User: What surface does this nanobody cover on its target, a lipocalin-like domain-containing protein from Bacteroidota?

Target: MNIKTLLLIGLLVTAFACHTDDDMLSDLEGTYVGIFEREGITSQVELDFDNGTYIGESDTDRFPAICHGTYNIANNSLHFENLCYWTADFDWTLILYNNWTFTLEDNVLILTNSIGDTYTLTKQ

Starting nanobody: QLQLVESGGGLVQAGGSMRLSCAASGSISNYQVGWHRQAPGKQRELVAAIYEGMILYDDSVKGRFTISRDNTKNTVYLQMNSLKVEDTAVYYCARRDPGYSSYNYWGQGTQVTVSS

Here is the predicted structure of the unmutated complex.
């Protein structure tokens, strides 16, 4: 990739790619309320991000399964570790865990995982 | 259609070790996979489960058994150390797909017999 291409890419994605990982982490901090969705089925959720740790809950037990853990940014995705104990009697793909692509615009956080689940959350 | 084939079972003396393999005909990454066992006259019970980097063990095997996977070989392993007679069972590998309330793919099982 040449210098002109890097500058054009920077200009074209000014809303997203101009931020550093540290800037995005700081922008993320706060309390978010919204909806988790899997294949048209929704649940109300609350999710709080504070200095690399998160805590959250859902109106429908384990749909999704949030509880608490840590987060960081890796390769323009949020990486979650979930630190709660989970029994194996439910679908573990519902746990907030591992890598999620994200956007944060106008206080709306959207998380999407590889199987198409989404969180759509508004910063309070 | 996904196929799961267990191997590595057999006869072993108490205190010994054994490694089970579960070869899948398709991907196991991004899926919940579990080892289950059924002893004679008992209900099938979960032994260990793995999803990405998350792992659960039944209390009866914690510290003795290790579940792991190799995504490039589509294989899940169960390393069993310090085996006891009560570990004698048919061991089954199973996969749970997203949206299912229970494991929806099962292998045919492999016998593990621990002798004193």

Expert: It covers loops and a short helical segment, mainly from target Tyr85 to Asn98, a stretch rich in aromatic rings that includes the acidic Asp89 and Asp91. All structures and binding effects here are computed, not measured. Numbering is sequential along each chain and follows no antibody scheme.

User: What does p.Arg96Asp do in the binder's CDR3?

Expert: Binder Arg96 hydrogen-bonds to the backbone of target Ala88 and rests against Phe90 and Asp91. Predicted affinity decreases. The mutant has no reliable placement on the target, plausibly because its new carboxylate is repelled by the nearby aspartates. The starting design remains the current lead.

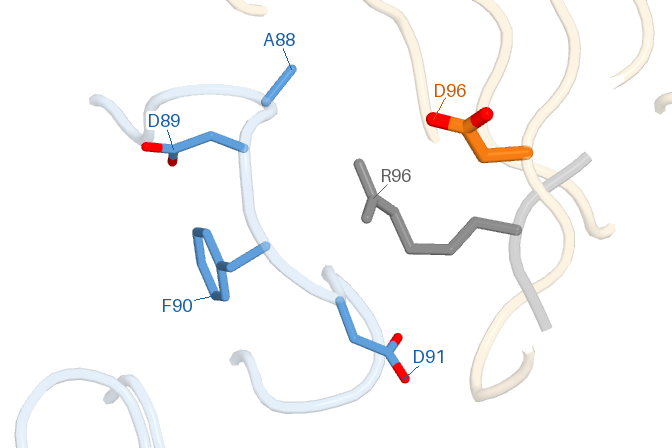
Binder p.Arg96Asp, with the old side chain gray, the new one orange, and target Ala88, Asp89, Phe90 and Asp91 blue. Each close-up shows one of several predicted models, with close polar atoms joined by dashes; the text follows the consensus of the predictions, so the two can differ.

User: What about p.Asn30Asp, p.Glu52Tyr and p.Leu56Glu together?

Expert: In CDR1, Asn30 grazes target Thr93 and Ser114. In CDR2, Glu52 hydrogen-bonds to target Asn98, and Leu56 lies against target Tyr85, Thr87, Ala88 and Trp92. This mutant ranks better and becomes the current lead.

Binder Asp30 stays peripheral, Tyr52 leans on target Asn98, and Glu56 hydrogen-bonds to target Tyr85 while still touching Trp92. Binder Leu46 now meets target Ala88, and target Tyr97 gains contact with binder Tyr51 and a hydrogen bond from the Met54 backbone. CDR2 may fit more closely, but no single substitution can take the credit.

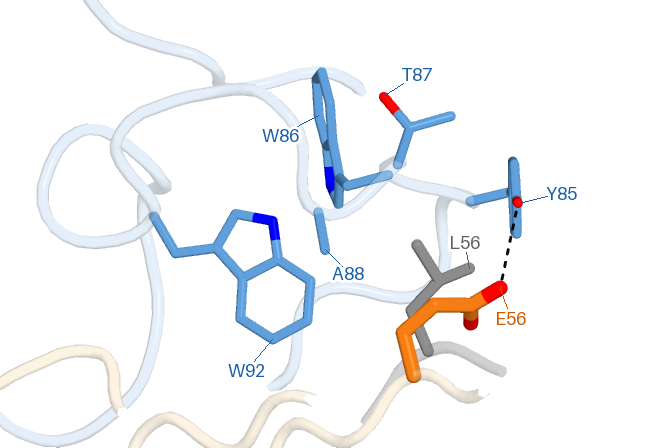
Binder p.Leu56Glu with target Tyr85, Thr87, Ala88 and Trp92.

User: How does p.Tyr51Arg fare?

Expert: Tyr51, in CDR2, sits against target Trp92, Thr93 and Tyr97. The substitution is predicted to weaken binding and is dropped. Arginine hydrogen-bonds to the target Trp92 backbone but loses Tyr97, as does the binder's Met54 backbone. A charged group probably suits this aromatic patch poorly.

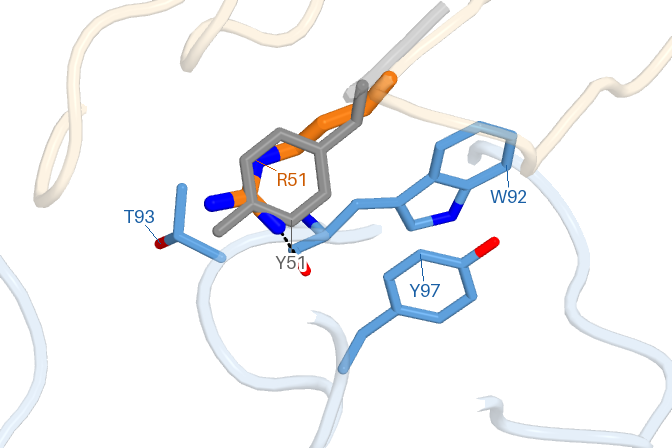
Binder p.Tyr51Arg with target Trp92, Thr93 and Tyr97.

User: And p.Tyr51Leu?

Expert: This removes the same ring from target Trp92, Thr93 and Tyr97. Predicted affinity is about unchanged, and tyrosine stays. Leucine keeps the first two contacts, while binder Tyr52 picks up target Tyr97, although the binder's Gly53 and Met54 backbones lose their hydrogen bonds to it. Suitably shaped hydrophobic bulk seems sufficient here.

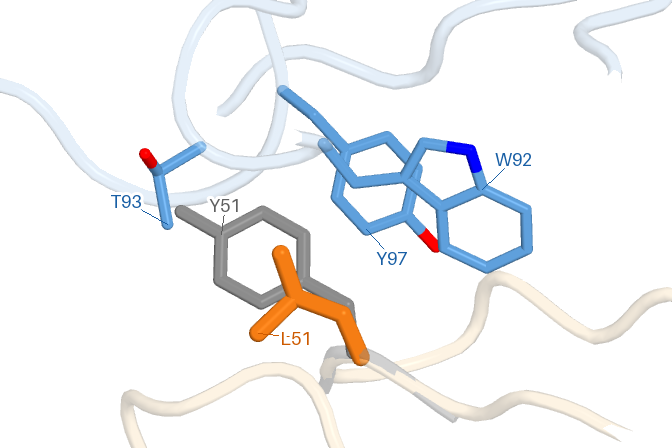
Binder p.Tyr51Leu beside target Trp92, Thr93 and Tyr97.

User: What happens with p.Arg96Lys?

Expert: In the current lead, Arg96 contacts target Phe90 and Asp91. Predicted affinity increases, so lysine is carried forward. It touches target Asp91 and hydrogen-bonds to the Asp89 backbone. Its compact charged tip may fit this acidic loop better than arginine's broad guanidinium.

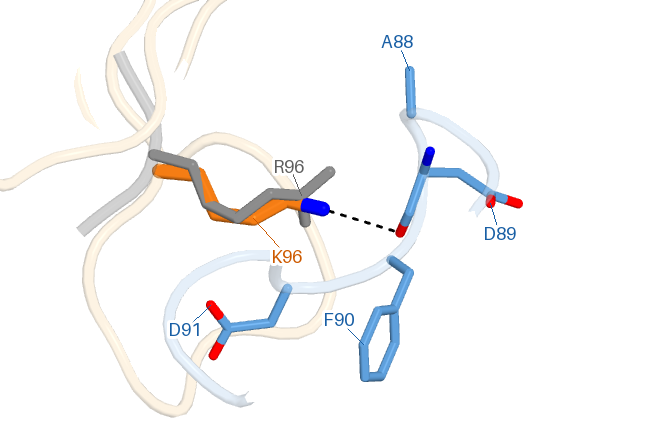
Binder p.Arg96Lys with target Ala88, Asp89, Phe90 and Asp91.

User: What about p.Tyr52Arg?

Expert: Binder Tyr52 rests on target Asn98 and, in this lead, hydrogen-bonds to Ser114. The mutant ranks far worse and is set aside. Arginine keeps both interactions, though the binder Met54 backbone loses its bond to target Tyr97. These contacts do not explain so large a drop.

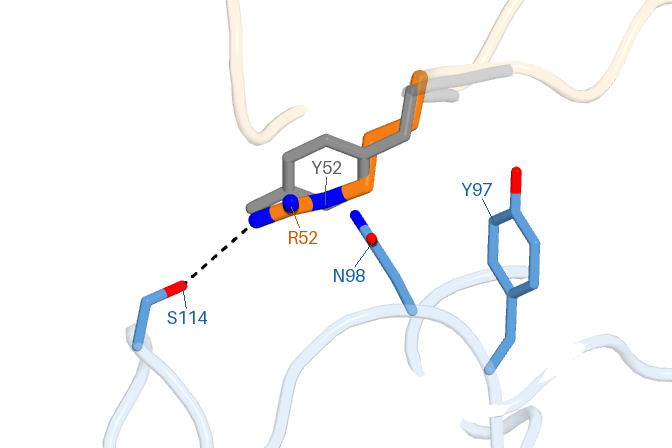
Binder p.Tyr52Arg with target Tyr97, Asn98 and Ser114.

User: And p.Tyr103Lys?

Expert: Tyr103, in CDR3, only brushes target Ala88. The substitution is predicted to strengthen binding greatly and joins the current lead. Lysine itself makes no lasting contact, but binder Asp30, Tyr31 and Tyr52 now meet target Ser114, Ile115 and Tyr97, respectively. Binder Gln32 and Met54 lose hydrogen bonds to target Phe90 and Tyr97, and binder Pro98 leaves target Thr93. Added positive charge near an acidic target may help, as may a shifted pose, but the contacts leave the cause open.

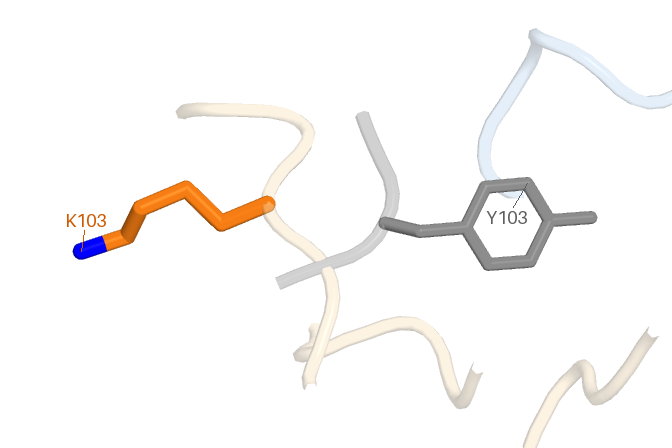
Binder p.Tyr103Lys, with the old binder laid onto the new pose and no target residue close enough to draw.

User: What does p.Glu56Asp do?

Expert: Binder Glu56 hydrogen-bonds to target Tyr85 and now touches Ala88 and Trp92. Predicted affinity decreases, so glutamate stays. Aspartate retains the hydrogen bond and target Trp92 but misses Ala88, suggesting that the extra methylene supplies useful reach.

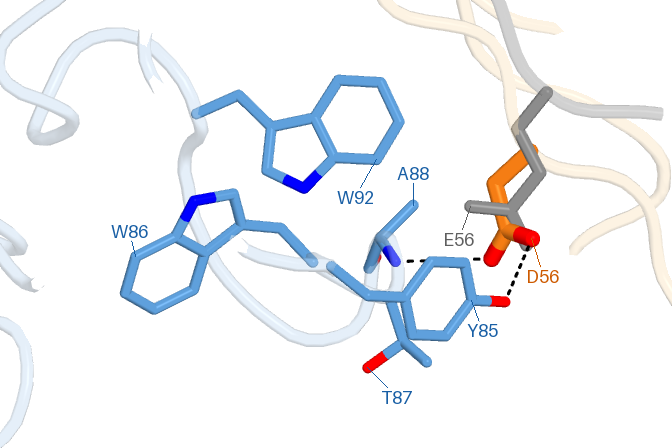
Binder p.Glu56Asp with target Tyr85, Ala88 and Trp92.

User: And p.Glu56Leu?

Expert: This restores the starting residue where glutamate meets target Tyr85, Ala88 and Trp92. The mutant ranks about level, leaving the current lead in place. Leucine covers target Thr87, Ala88 and Trp92 without the Tyr85 hydrogen bond, and binder Gln32 loses its bond to the target Ala88 backbone. Nonpolar contact apparently compensates.

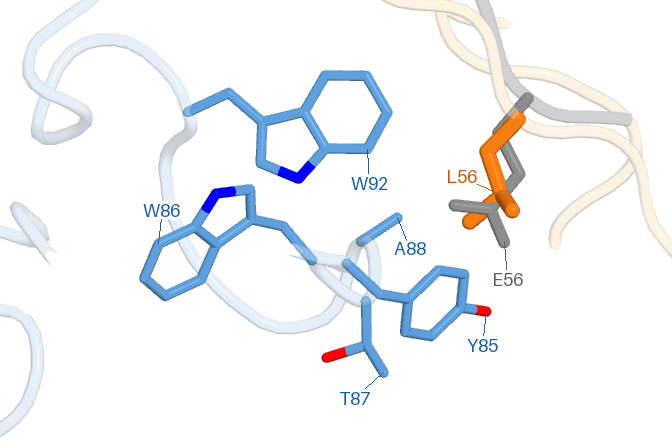
Binder p.Glu56Leu beside target Tyr85, Thr87, Ala88 and Trp92.

User: How about p.Tyr51Ile?

Expert: The binder's tyrosine still spans target Trp92, Thr93 and Tyr97. Predicted affinity decreases sharply, and the substitution is discarded. Isoleucine touches target Trp92 and Thr93 as leucine does, but binder Asp30, Tyr31 and Ala49 lose target Ser114, Ile115 and Trp92, respectively. Branching next to the backbone may disturb how the binder sits, although the leucine comparison involves an earlier lead.

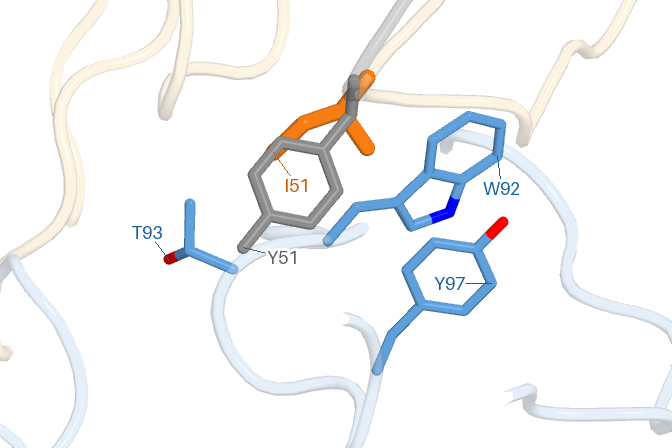
Binder p.Tyr51Ile with target Trp92, Thr93 and Tyr97.

User: What happens with p.Tyr51Glu?

Expert: An acid replaces the ring lying on target Trp92, Thr93 and Tyr97. This is predicted to weaken binding greatly, so tyrosine remains. No dependable bound arrangement emerges. Burying a carboxylate among aromatic rings on an already acidic target is probably costly.

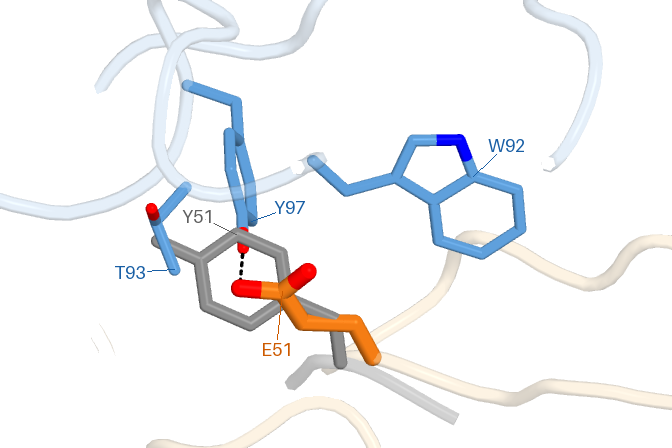
Binder p.Tyr51Glu with target Trp92, Thr93 and Tyr97.

User: And p.Ser102Ala?

Expert: Ser102, in CDR3, makes only glancing contact with target Asp89. Predicted affinity holds about steady, and serine is kept. Alanine touches target Asp91, and binder Gln32 gains a hydrogen bond to the target Phe90 backbone. The serine hydroxyl seems to contribute little.

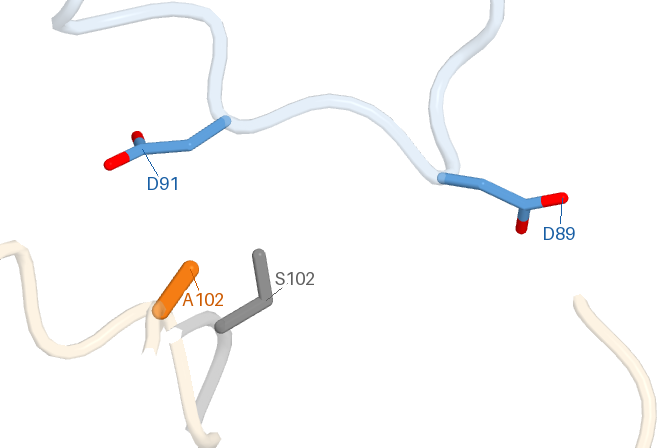
Binder p.Ser102Ala with target Asp89 and Asp91.

User: What does p.Tyr51Gln do?

Expert: A neutral amide takes the ring's place by target Trp92, Thr93 and Tyr97. The mutant ranks worse and is not kept. Glutamine touches the first two and hydrogen-bonds to the Thr93 backbone, while binder Gln32 loses its bond to the target Trp92 backbone. A new polar interaction apparently cannot replace hydrophobic surface here.

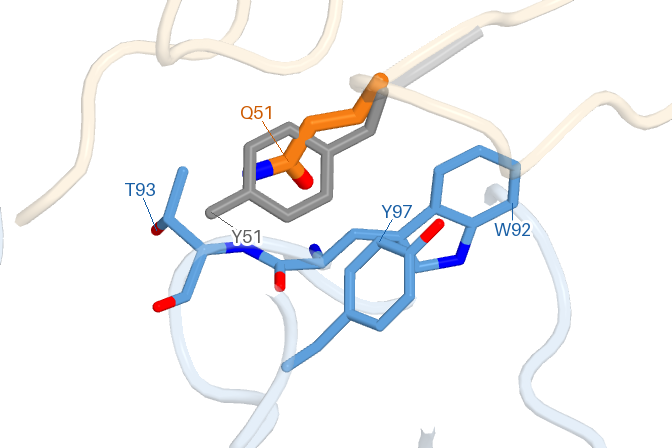
Binder p.Tyr51Gln beside target Trp92, Thr93 and Tyr97.

User: What about combining p.Glu56Leu, p.Lys96Arg and p.Tyr100Ile?

Expert: Binder Glu56 meets target Tyr85, Ala88 and Trp92. In CDR3, Lys96 touches target Asp91 and Tyr100 touches target Ile41. Predicted affinity decreases, and the current lead stands.

Binder Leu56 covers target Thr87, Ala88 and Trp92, Arg96 adds target Phe90, and Ile100 finds no stable partner. The binder Met54 backbone regains its bond to target Tyr97, while binder Gln32 loses its bond to target Ala88. Since p.Glu56Leu alone is neutral and lysine outranks arginine earlier, the CDR3 substitutions are the likelier causes, but their effects cannot be separated.

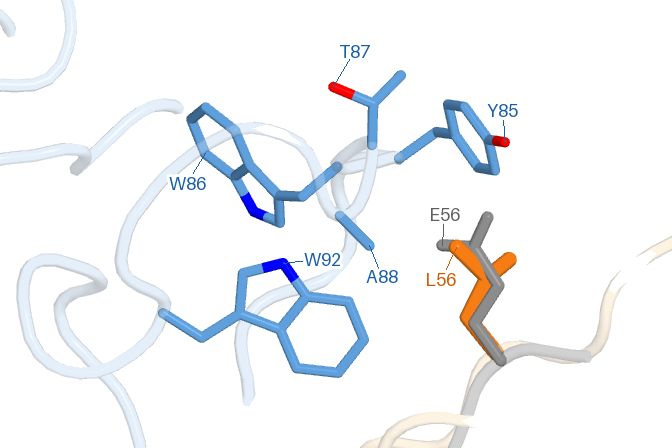
Binder p.Glu56Leu in the combined mutant, with target Tyr85, Thr87, Ala88 and Trp92.

User: How does p.Lys96Phe fare?

Expert: Binder Lys96 lies against target Asp91. This mutant ranks far worse, so lysine stays. Phenylalanine contacts target Phe90 and Asp91, but binder Asp30 no longer rests on target Ser114, and binder Gln32 loses its bond to target Ala88. Aromatic contact probably cannot make up for removing a positive charge beside the acidic loop.

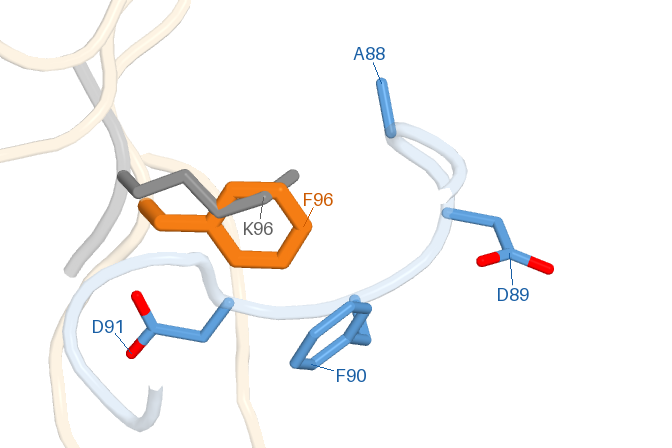
Binder p.Lys96Phe with target Ala88, Asp89, Phe90 and Asp91.

User: And p.Ala49Ile, p.Ile50Trp and p.Tyr51Met together?

Expert: In CDR2, Ala49 sits against target Trp92, Ile50 skims it, and Tyr51 contacts it along with target Thr93 and Tyr97. The combination is predicted to weaken binding severely and is dropped. The mutant cannot be placed with confidence. Extra bulk may crowd target Trp92, though no one substitution can be blamed.

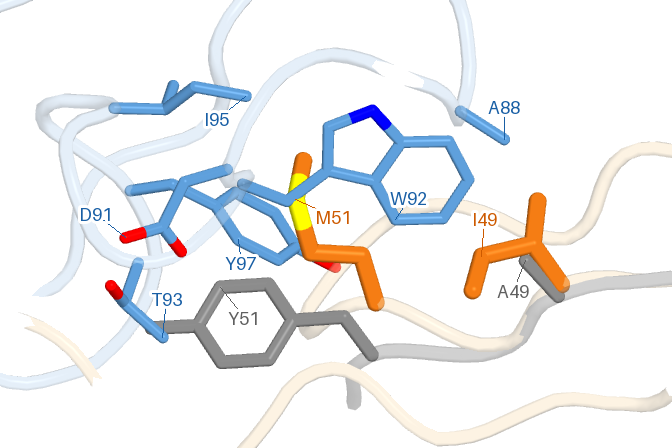
Binder p.Tyr51Met and p.Ala49Ile, with the mutant laid onto the earlier design's pose, near target Trp92, Thr93, Ile95 and Tyr97.

User: Which design is best overall?

Expert: The one carrying p.Asn30Asp, p.Glu52Tyr, p.Leu56Glu, p.Arg96Lys and p.Tyr103Lys. It ranks far better than the start, and its interface is confidently predicted.

Its sequence: QLQLVESGGGLVQAGGSMRLSCAASGSISDYQVGWHRQAPGKQRELVAAIYYGMIEYDDSVKGRFTISRDNTKNTVYLQMNSLKVEDTAVYYCARKDPGYSSKNYWGQGTQVTVSS

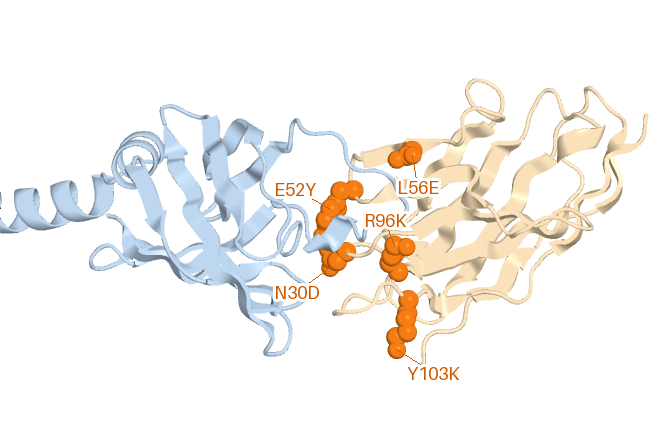
The whole final complex, with the target pale blue, the binder pale orange and side chains that differ from the start as orange spheres.

User: What does this target want from a binder?

Expert: The predictions favor surrounding target Trp92 with binder Gln32, Ala49, Tyr51, Met54 and Glu56, while binder residues 51 to 54 engage target Tyr97. At the edges, binder Asp30 meets target Ser114, Tyr31 and Pro98 cover target Ile115, and Tyr100 reaches target Ile41.

On the binder, they favor tyrosine or leucine at 51, tyrosine over arginine at 52, and glutamate or leucine over aspartate at 56. Position 96 does best with a positive charge, preferably lysine, and lysine also outranks tyrosine at 103 despite having no steady contact. They argue against arginine, glutamate, glutamine or isoleucine at 51, acidic or aromatic side chains at 96 and, less certainly, added bulk at 49 and 50.